# Substitutions in a minibinder against a ClpP-related head maturation protease

The starting design was a helical minibinder of 86 residues, and it had no well-defined position on its target, a ClpP-related head maturation protease from Enterobacteriaceae. All structures here were computed, not measured, as was every verdict on whether a change strengthened, weakened or maintained binding.

Target sequence: MMINPRASLAGVDAANGQCWYEIRALAAGRVEIFLYDVIGGWGITAQQFVTDCKEAGVFEASAVALHIHSPGGDVMQGFAIYNTLSRLKAKVDIWVDGVAASMASMIVCLPGATVHMPENAWLMVHKPWGGIAGDSDDMRDYADWLDRNEALMLSAYMNKTGLGQEELEAMLKAETWLNGAEAVEKGI

Starting binder sequence: DEAEKLLRKAEKMLKKNKDISKDARKAAKKFIKVSRKIVDDDDDDNDKKKKLFKKAYKYYRKAAKLGKDLPKELRQVLMMAFLGLP

Predicted structure:
Amino acid sequence: MMINPRASLAGVDAANGQCWYEIRALAAGRVEIFLYDVIGGWGITAQQFVTDCKEAGVFEASAVALHIHSPGGDVMQGFAIYNTLSRLKAKVDIWVDGVAASMASMIVCLPGATVHMPENAWLMVHKPWGGIAGDSDDMRDYADWLDRNEALMLSAYMNKTGLGQEELEAMLKAETWLNGAEAVEKGI
Amino acid sequence: DEAEKLLRKAEKMLKKNKDISKDARKAAKKFIKVSRKIVDDDDDDNDKKKKLFKKAYKYYRKAAKLGKDLPKELRQVLMMAFLGLP
């Protein structure tokens, strides 16, 4: 038996800013997921996330509590996690425990999920960014790629908030930080 | 305070590692400086807190972007310090 629901709650370490990524199967077909790390790269990869979901029975769960405290990370890994979560049959509750920045904020906008934003929690939206080495054509192609990913992120934000595209584009450009009250006012 | 502990750890790691590029070191140092202001500040001015937190994230992101020049453990410590800010 690989599941210990009490070990990660002793995770006062996560409240103290330590990395924490865990999926707990609980009684009555409930699952808790803790995303307290970078998305992608040296943090939570989509491959690891899907594998762990299978092992913990997430796809068969009746209810999922998703806890987020993340600076964001890789756009493509974030989309893969978002798409995996969007296929769940379970009712999803999302708790922004501290910070959901960048790709983590996009995951907060999961369709059909109920979002719990404490007044002292933070959501941040910004334009996807990156860097490449290459000639001017490579840079233009990469800029187009970034714009297409931004459009996909905008679609998720629009669907969740009901805000118009022009307003959300301005928010992303400004690197907008919303506390819990501000996020609720915006429809989250 | 765990965030202060992690900031001290990050600072020590910067001193020990001589292979870190000038730009990565500068970004990490600025992150630590701003984060200490957040940790040490008892002021409940929301506008000031938001401004400092935004600045801390900016320098964290800059250091992470230059992360190929930072040891993996140092990058993790910086991320944990950011997530632990009050």

Each design was made from the best one so far, called the reference, and compared with it. Substitutions always refer to the binder.

## The binder's helices

Y60->R, in helix 3, lowered predicted affinity. It exchanged an aromatic ring for a flexible, positively charged side chain. Neither this design nor the starting one could be placed reliably on the target, so contacts could not explain the difference.

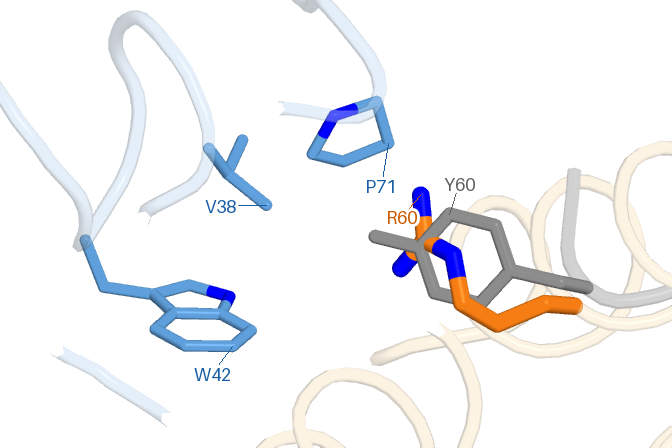
Y60->R is shown with the old side chain in gray, the new one in orange and the target's V38, W42 and P71 in blue. Each close-up shows one of several predicted models, with close polar atoms joined by dashes; the description keeps to bonds found in a majority of the models.

E2->K + L83->R was predicted to impair binding. The pair reversed a charge in helix 1 and replaced a hydrophobic side chain in helix 4 with a positive one. The binder's position remained uncertain, leaving the cause open, and the starting design stayed the reference.

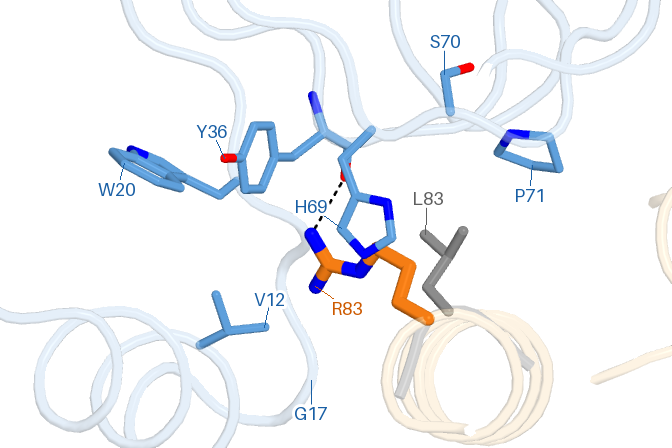
L83->R is shown with target residues including Y36, H69, S70 and P71.

With R61->E + K72->L, predicted affinity rose. The binder now took up a defined position. In helix 3, E61 hydrogen-bonded to the target's W129 and lay against it, while L72 in helix 4 rested on the target's W42. Tryptophan offers both an NH that can donate a hydrogen bond to a carboxylate and a broad face that suits leucine, so either substitution could have helped. Both were carried forward in the new reference.

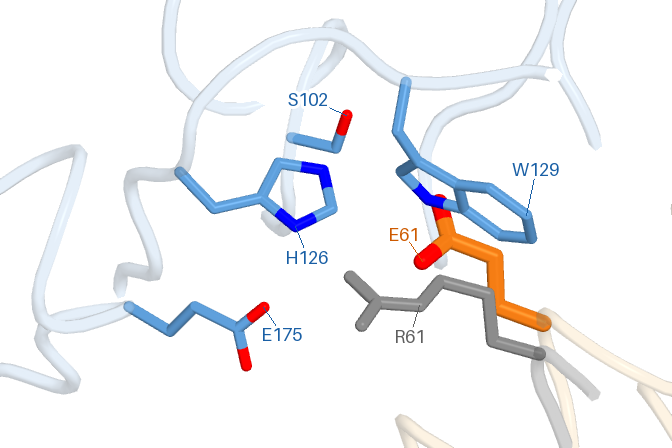
R61->E is shown with the target's S102, H126, W129 and E175.

## Helix 3 and the surface around the target's W177

F53->M + Y57->T made predicted affinity fall sharply. In the reference, the binder's F53 only grazed the target's W122 and W177. Its Y57 was much more engaged, lying against the target's P71, A101, M124 and W177 and hydrogen-bonding to the backbone of P71. The new design had no dependable placement. Threonine was probably too short to stand in for tyrosine, although the loss of the ring at position 53 may also have mattered.

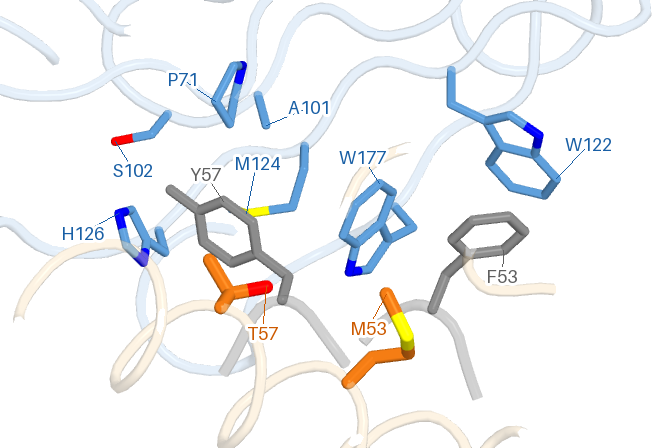
F53->M + Y57->T is shown with target residues including P71, W122, M124 and W177.

The design carrying Y57->S + M80->N was expected to be a much weaker binder. It gave up the same tyrosine, along with a helix 4 methionine that touched the target's G17, and it could no longer be positioned with confidence. Small polar side chains offer little surface to bury against nonpolar partners, which may explain the drop.

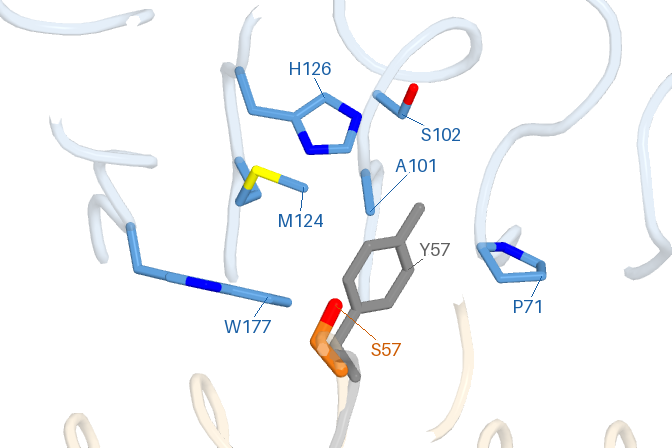
Y57->S, laid onto the earlier design's pose, is shown with target residues including P71, A101, M124 and W177.

K50->R, in helix 3, was predicted to improve binding. Lysine already lay against the target's W122 and W177 and formed a salt bridge with its E182. Arginine kept these contacts and added a hydrogen bond to the backbone of W177. Its flat guanidinium group can sit against aromatic rings while pairing with a carboxylate, which plausibly suited this patch. This design became the reference.

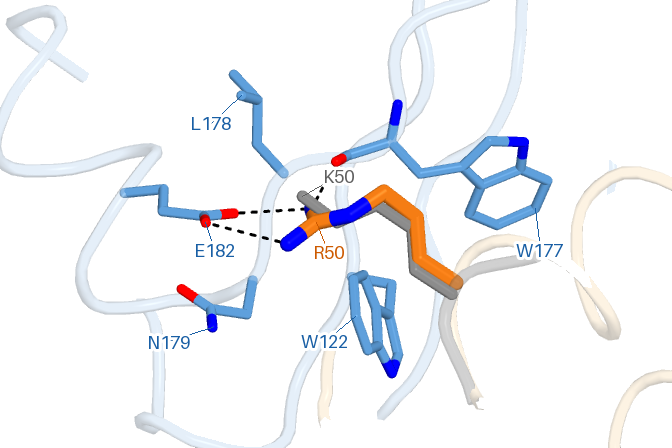
K50->R is shown with the target's W122, W177, L178, N179 and E182.

## Helices 3 and 4 along the target's loops

R75->F + M80->L brought a large fall in predicted affinity. In helix 4 of the reference, R75 lay against the target's W42, and M80 against its Q18 and C19. After the change, no reliable binding mode emerged. Phenylalanine might seem a natural partner for tryptophan, but both new side chains were less flexible than the old ones and may have fitted the loops poorly.

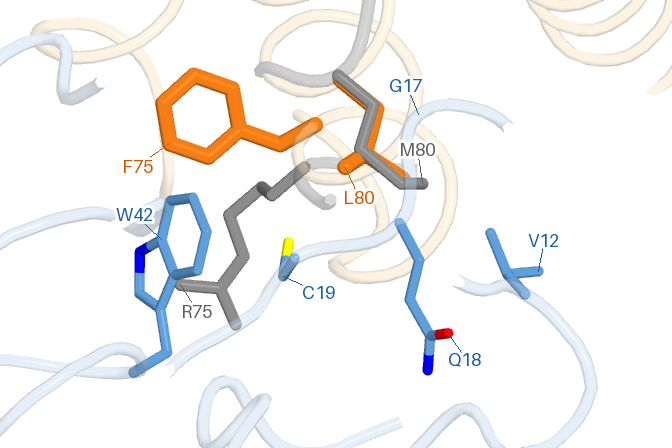
R75->F + M80->L is shown with the target's V12, G17, Q18, C19 and W42.

Predicted affinity fell with R50->K + E61->R. The binder's R61 still touched the target's W129 but no longer hydrogen-bonded to it, instead gaining a hydrogen bond and packing with the target's H126 and a salt bridge with its E175. K50 kept every contact that arginine had made, including the hydrogen bond to the target's W177 backbone, so that bond alone was unlikely to explain arginine's earlier advantage. The contacts did not account for this decline, though it agreed with the earlier results, since both substitutions restored starting residues.

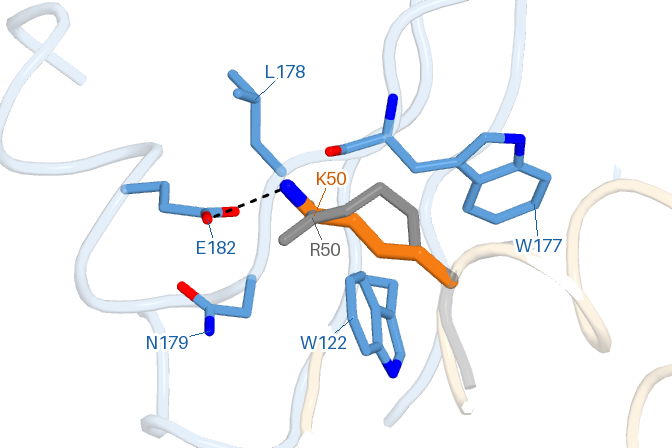
R50->K is shown with the target's W122, W177, L178, N179 and E182.

Y57->K + E61->Q was predicted to impair binding severely. The binder lost its defined position, in which Y57 had sat among the target's P71, A101, M124 and W177, and E61 had bonded to its W129. Lysine would bring a charge into a largely nonpolar site, whereas glutamine could in principle still accept a hydrogen bond. That made position 57 the likelier cause, although the two were not tested separately.

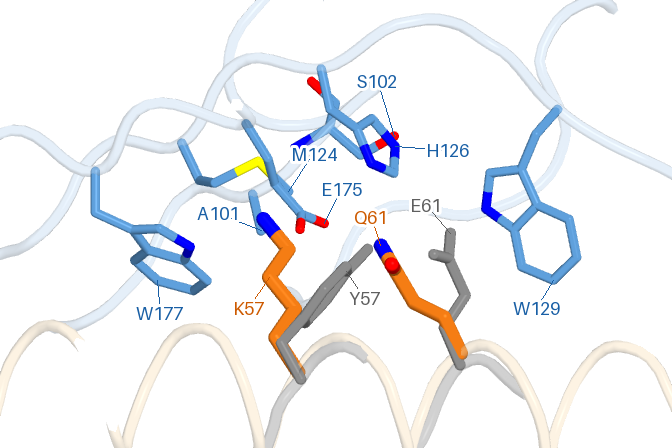
Y57->K + E61->Q, laid onto the earlier design's pose, is shown with target residues including M124, H126, W129 and W177.

M79->F + M80->L was expected to give a far weaker binder. In the reference, the binder's M79 reached across the target's C19, D37, V38, W42 and P71, with M80 beside the target's Q18 and C19. The new design could not be placed reliably, even though both positions stayed hydrophobic. Shape may have been the problem, because methionine can bend along an uneven surface more readily than a ring or a branched chain.

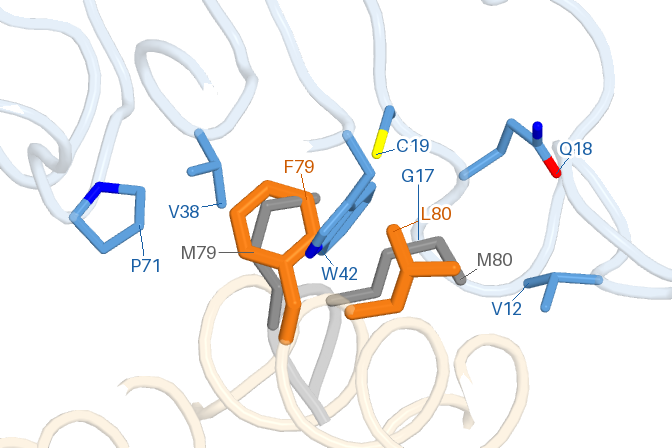
M79->F + M80->L is shown with target residues including Q18, C19, V38, W42 and P71.

After K58->E + L83->F, predicted affinity dropped steeply. The binder's L83 had nestled against the target's H69, S70 and P71, with a backbone hydrogen bond to H69, while K58 had only brushed the target's E175. With both replaced, the binder's placement became uncertain. A bulkier ring may have crowded the loop, the new glutamate may have repelled E175, or both.

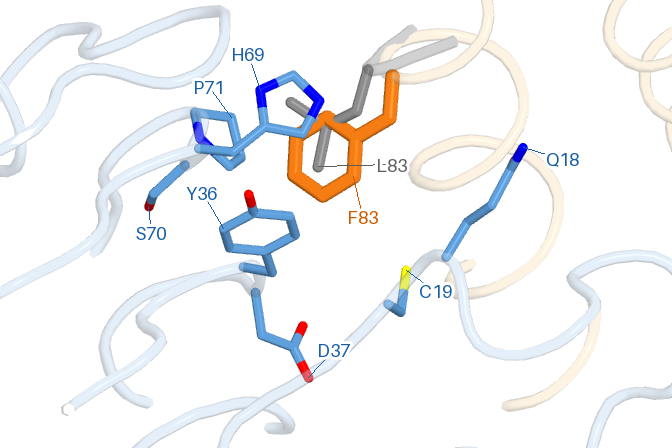
L83->F is shown with target residues including Y36, H69, S70 and P71.

## The C-terminal loop and the helical face

K65->F + P86->F raised predicted affinity greatly. In helix 3, K65 had touched only the target's W129, whereas phenylalanine reached both W129 and W42. In the binder's terminal loop, P86 had made no lasting contact, but F86 lay against the target's G98, V99, W122 and W177. Helix 3 also gained packing, with N46 and K49 against the target's W122 and F53 against its W177.

The two rings probably helped by covering exposed nonpolar surface, though the gain could not be divided between them. Both were carried forward in the new reference.

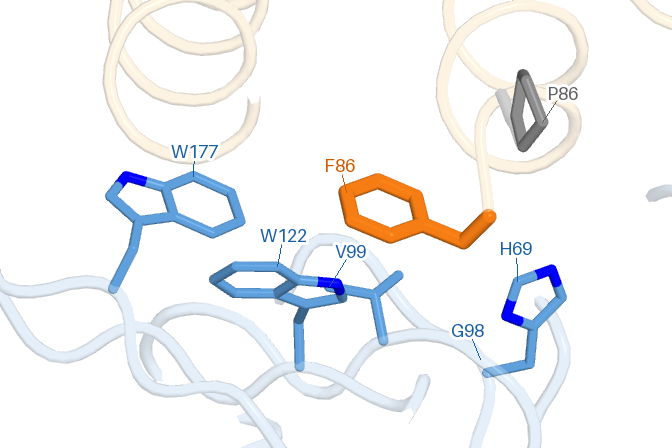
P86->F, with the old binder laid onto the new pose, is shown with the target's H69, G98, V99, W122 and W177.

Y57->L was predicted to weaken binding. Leucine kept contact with the target's M124 and W177 but lost P71, A101 and H126, along with the hydrogen bond to the P71 backbone. The binder's M79 also lost its packing against the target's V38 and W42. This substitution isolated position 57 and suggested that hydrophobicity alone was not enough there: tyrosine's reach and hydroxyl group probably both counted.

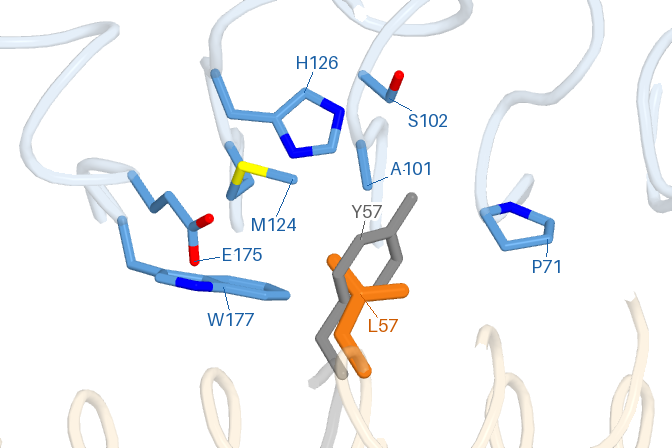
Y57->L is shown with target residues including P71, A101, M124, H126 and W177.

L72->Y + M80->Q left predicted affinity essentially unchanged. Tyrosine rested on the target's W42 as leucine had. Glutamine only skimmed the target's G17, Q18 and C19, where methionine had packed against the latter two, and the binder's F65 lost contact with the target's W42. Either both positions tolerated these residues or their effects offset each other. The reference was retained.

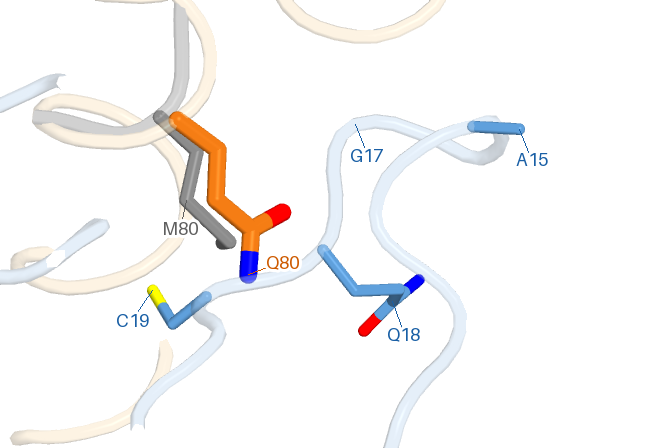
M80->Q is shown with the target's A15, G17, Q18 and C19.

With F86->Q, the design was expected to be a weaker binder. Glutamine stayed against the target's G98 and V99, touched its H69, and hydrogen-bonded to its W122 and the backbone of its N120. However, the ring's packing against the target's W122 and W177 was gone, and the binder's N46, K49 and F53 no longer lay against W122. The new hydrogen bonds, and a salt bridge gained between the binder's K58 and the target's E175, apparently did not make up for this, perhaps because polar groups must give up bonds to water to form them.

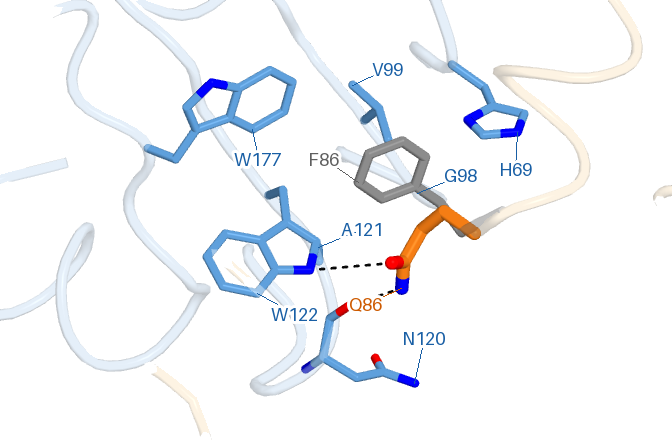
F86->Q is shown with target residues including G98, V99, N120, W122 and W177.

## The whole interface

The best design carried K50->R + R61->E + K65->F + K72->L + P86->F. It was expected to be a much stronger binder than the starting design, and its interface was modelled with confidence.

Final binder sequence: DEAEKLLRKAEKMLKKNKDISKDARKAAKKFIKVSRKIVDDDDDDNDKKRKLFKKAYKYYEKAAFLGKDLPLELRQVLMMAFLGLF

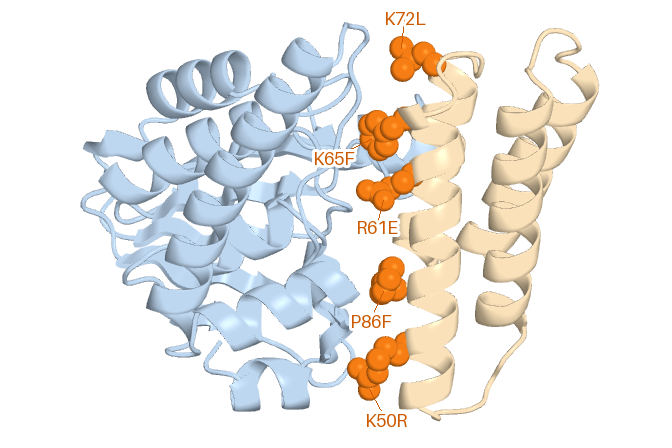
The final complex is shown with the target in pale blue, the binder in pale orange and the side chains that differ from the start as orange spheres.

The predictions favored a binder that covered the target's W42, W122, W129 and W177 and the surface around its P71. On helix 3, this meant tyrosine at 57 for packing and a bond to the target's backbone, and arginine at 50 beside the target's W177 and E182. Glutamate at 61 with leucine at 72, and phenylalanines at 65 and 86, were favored as pairs, with separate support for the ring at 86. On helix 4, the predictions supported keeping the long R75, the flexible M79 and the aliphatic L83, although each was changed only alongside another residue. Positions 72 and 80 showed some latitude, accepting tyrosine and glutamine together.

The predictions argued against small, charged or aliphatic replacements at 57 and, less directly, against phenylalanine at 75, 79 or 83. They also disfavored trading the aromatic packing at 86 for extra hydrogen bonds.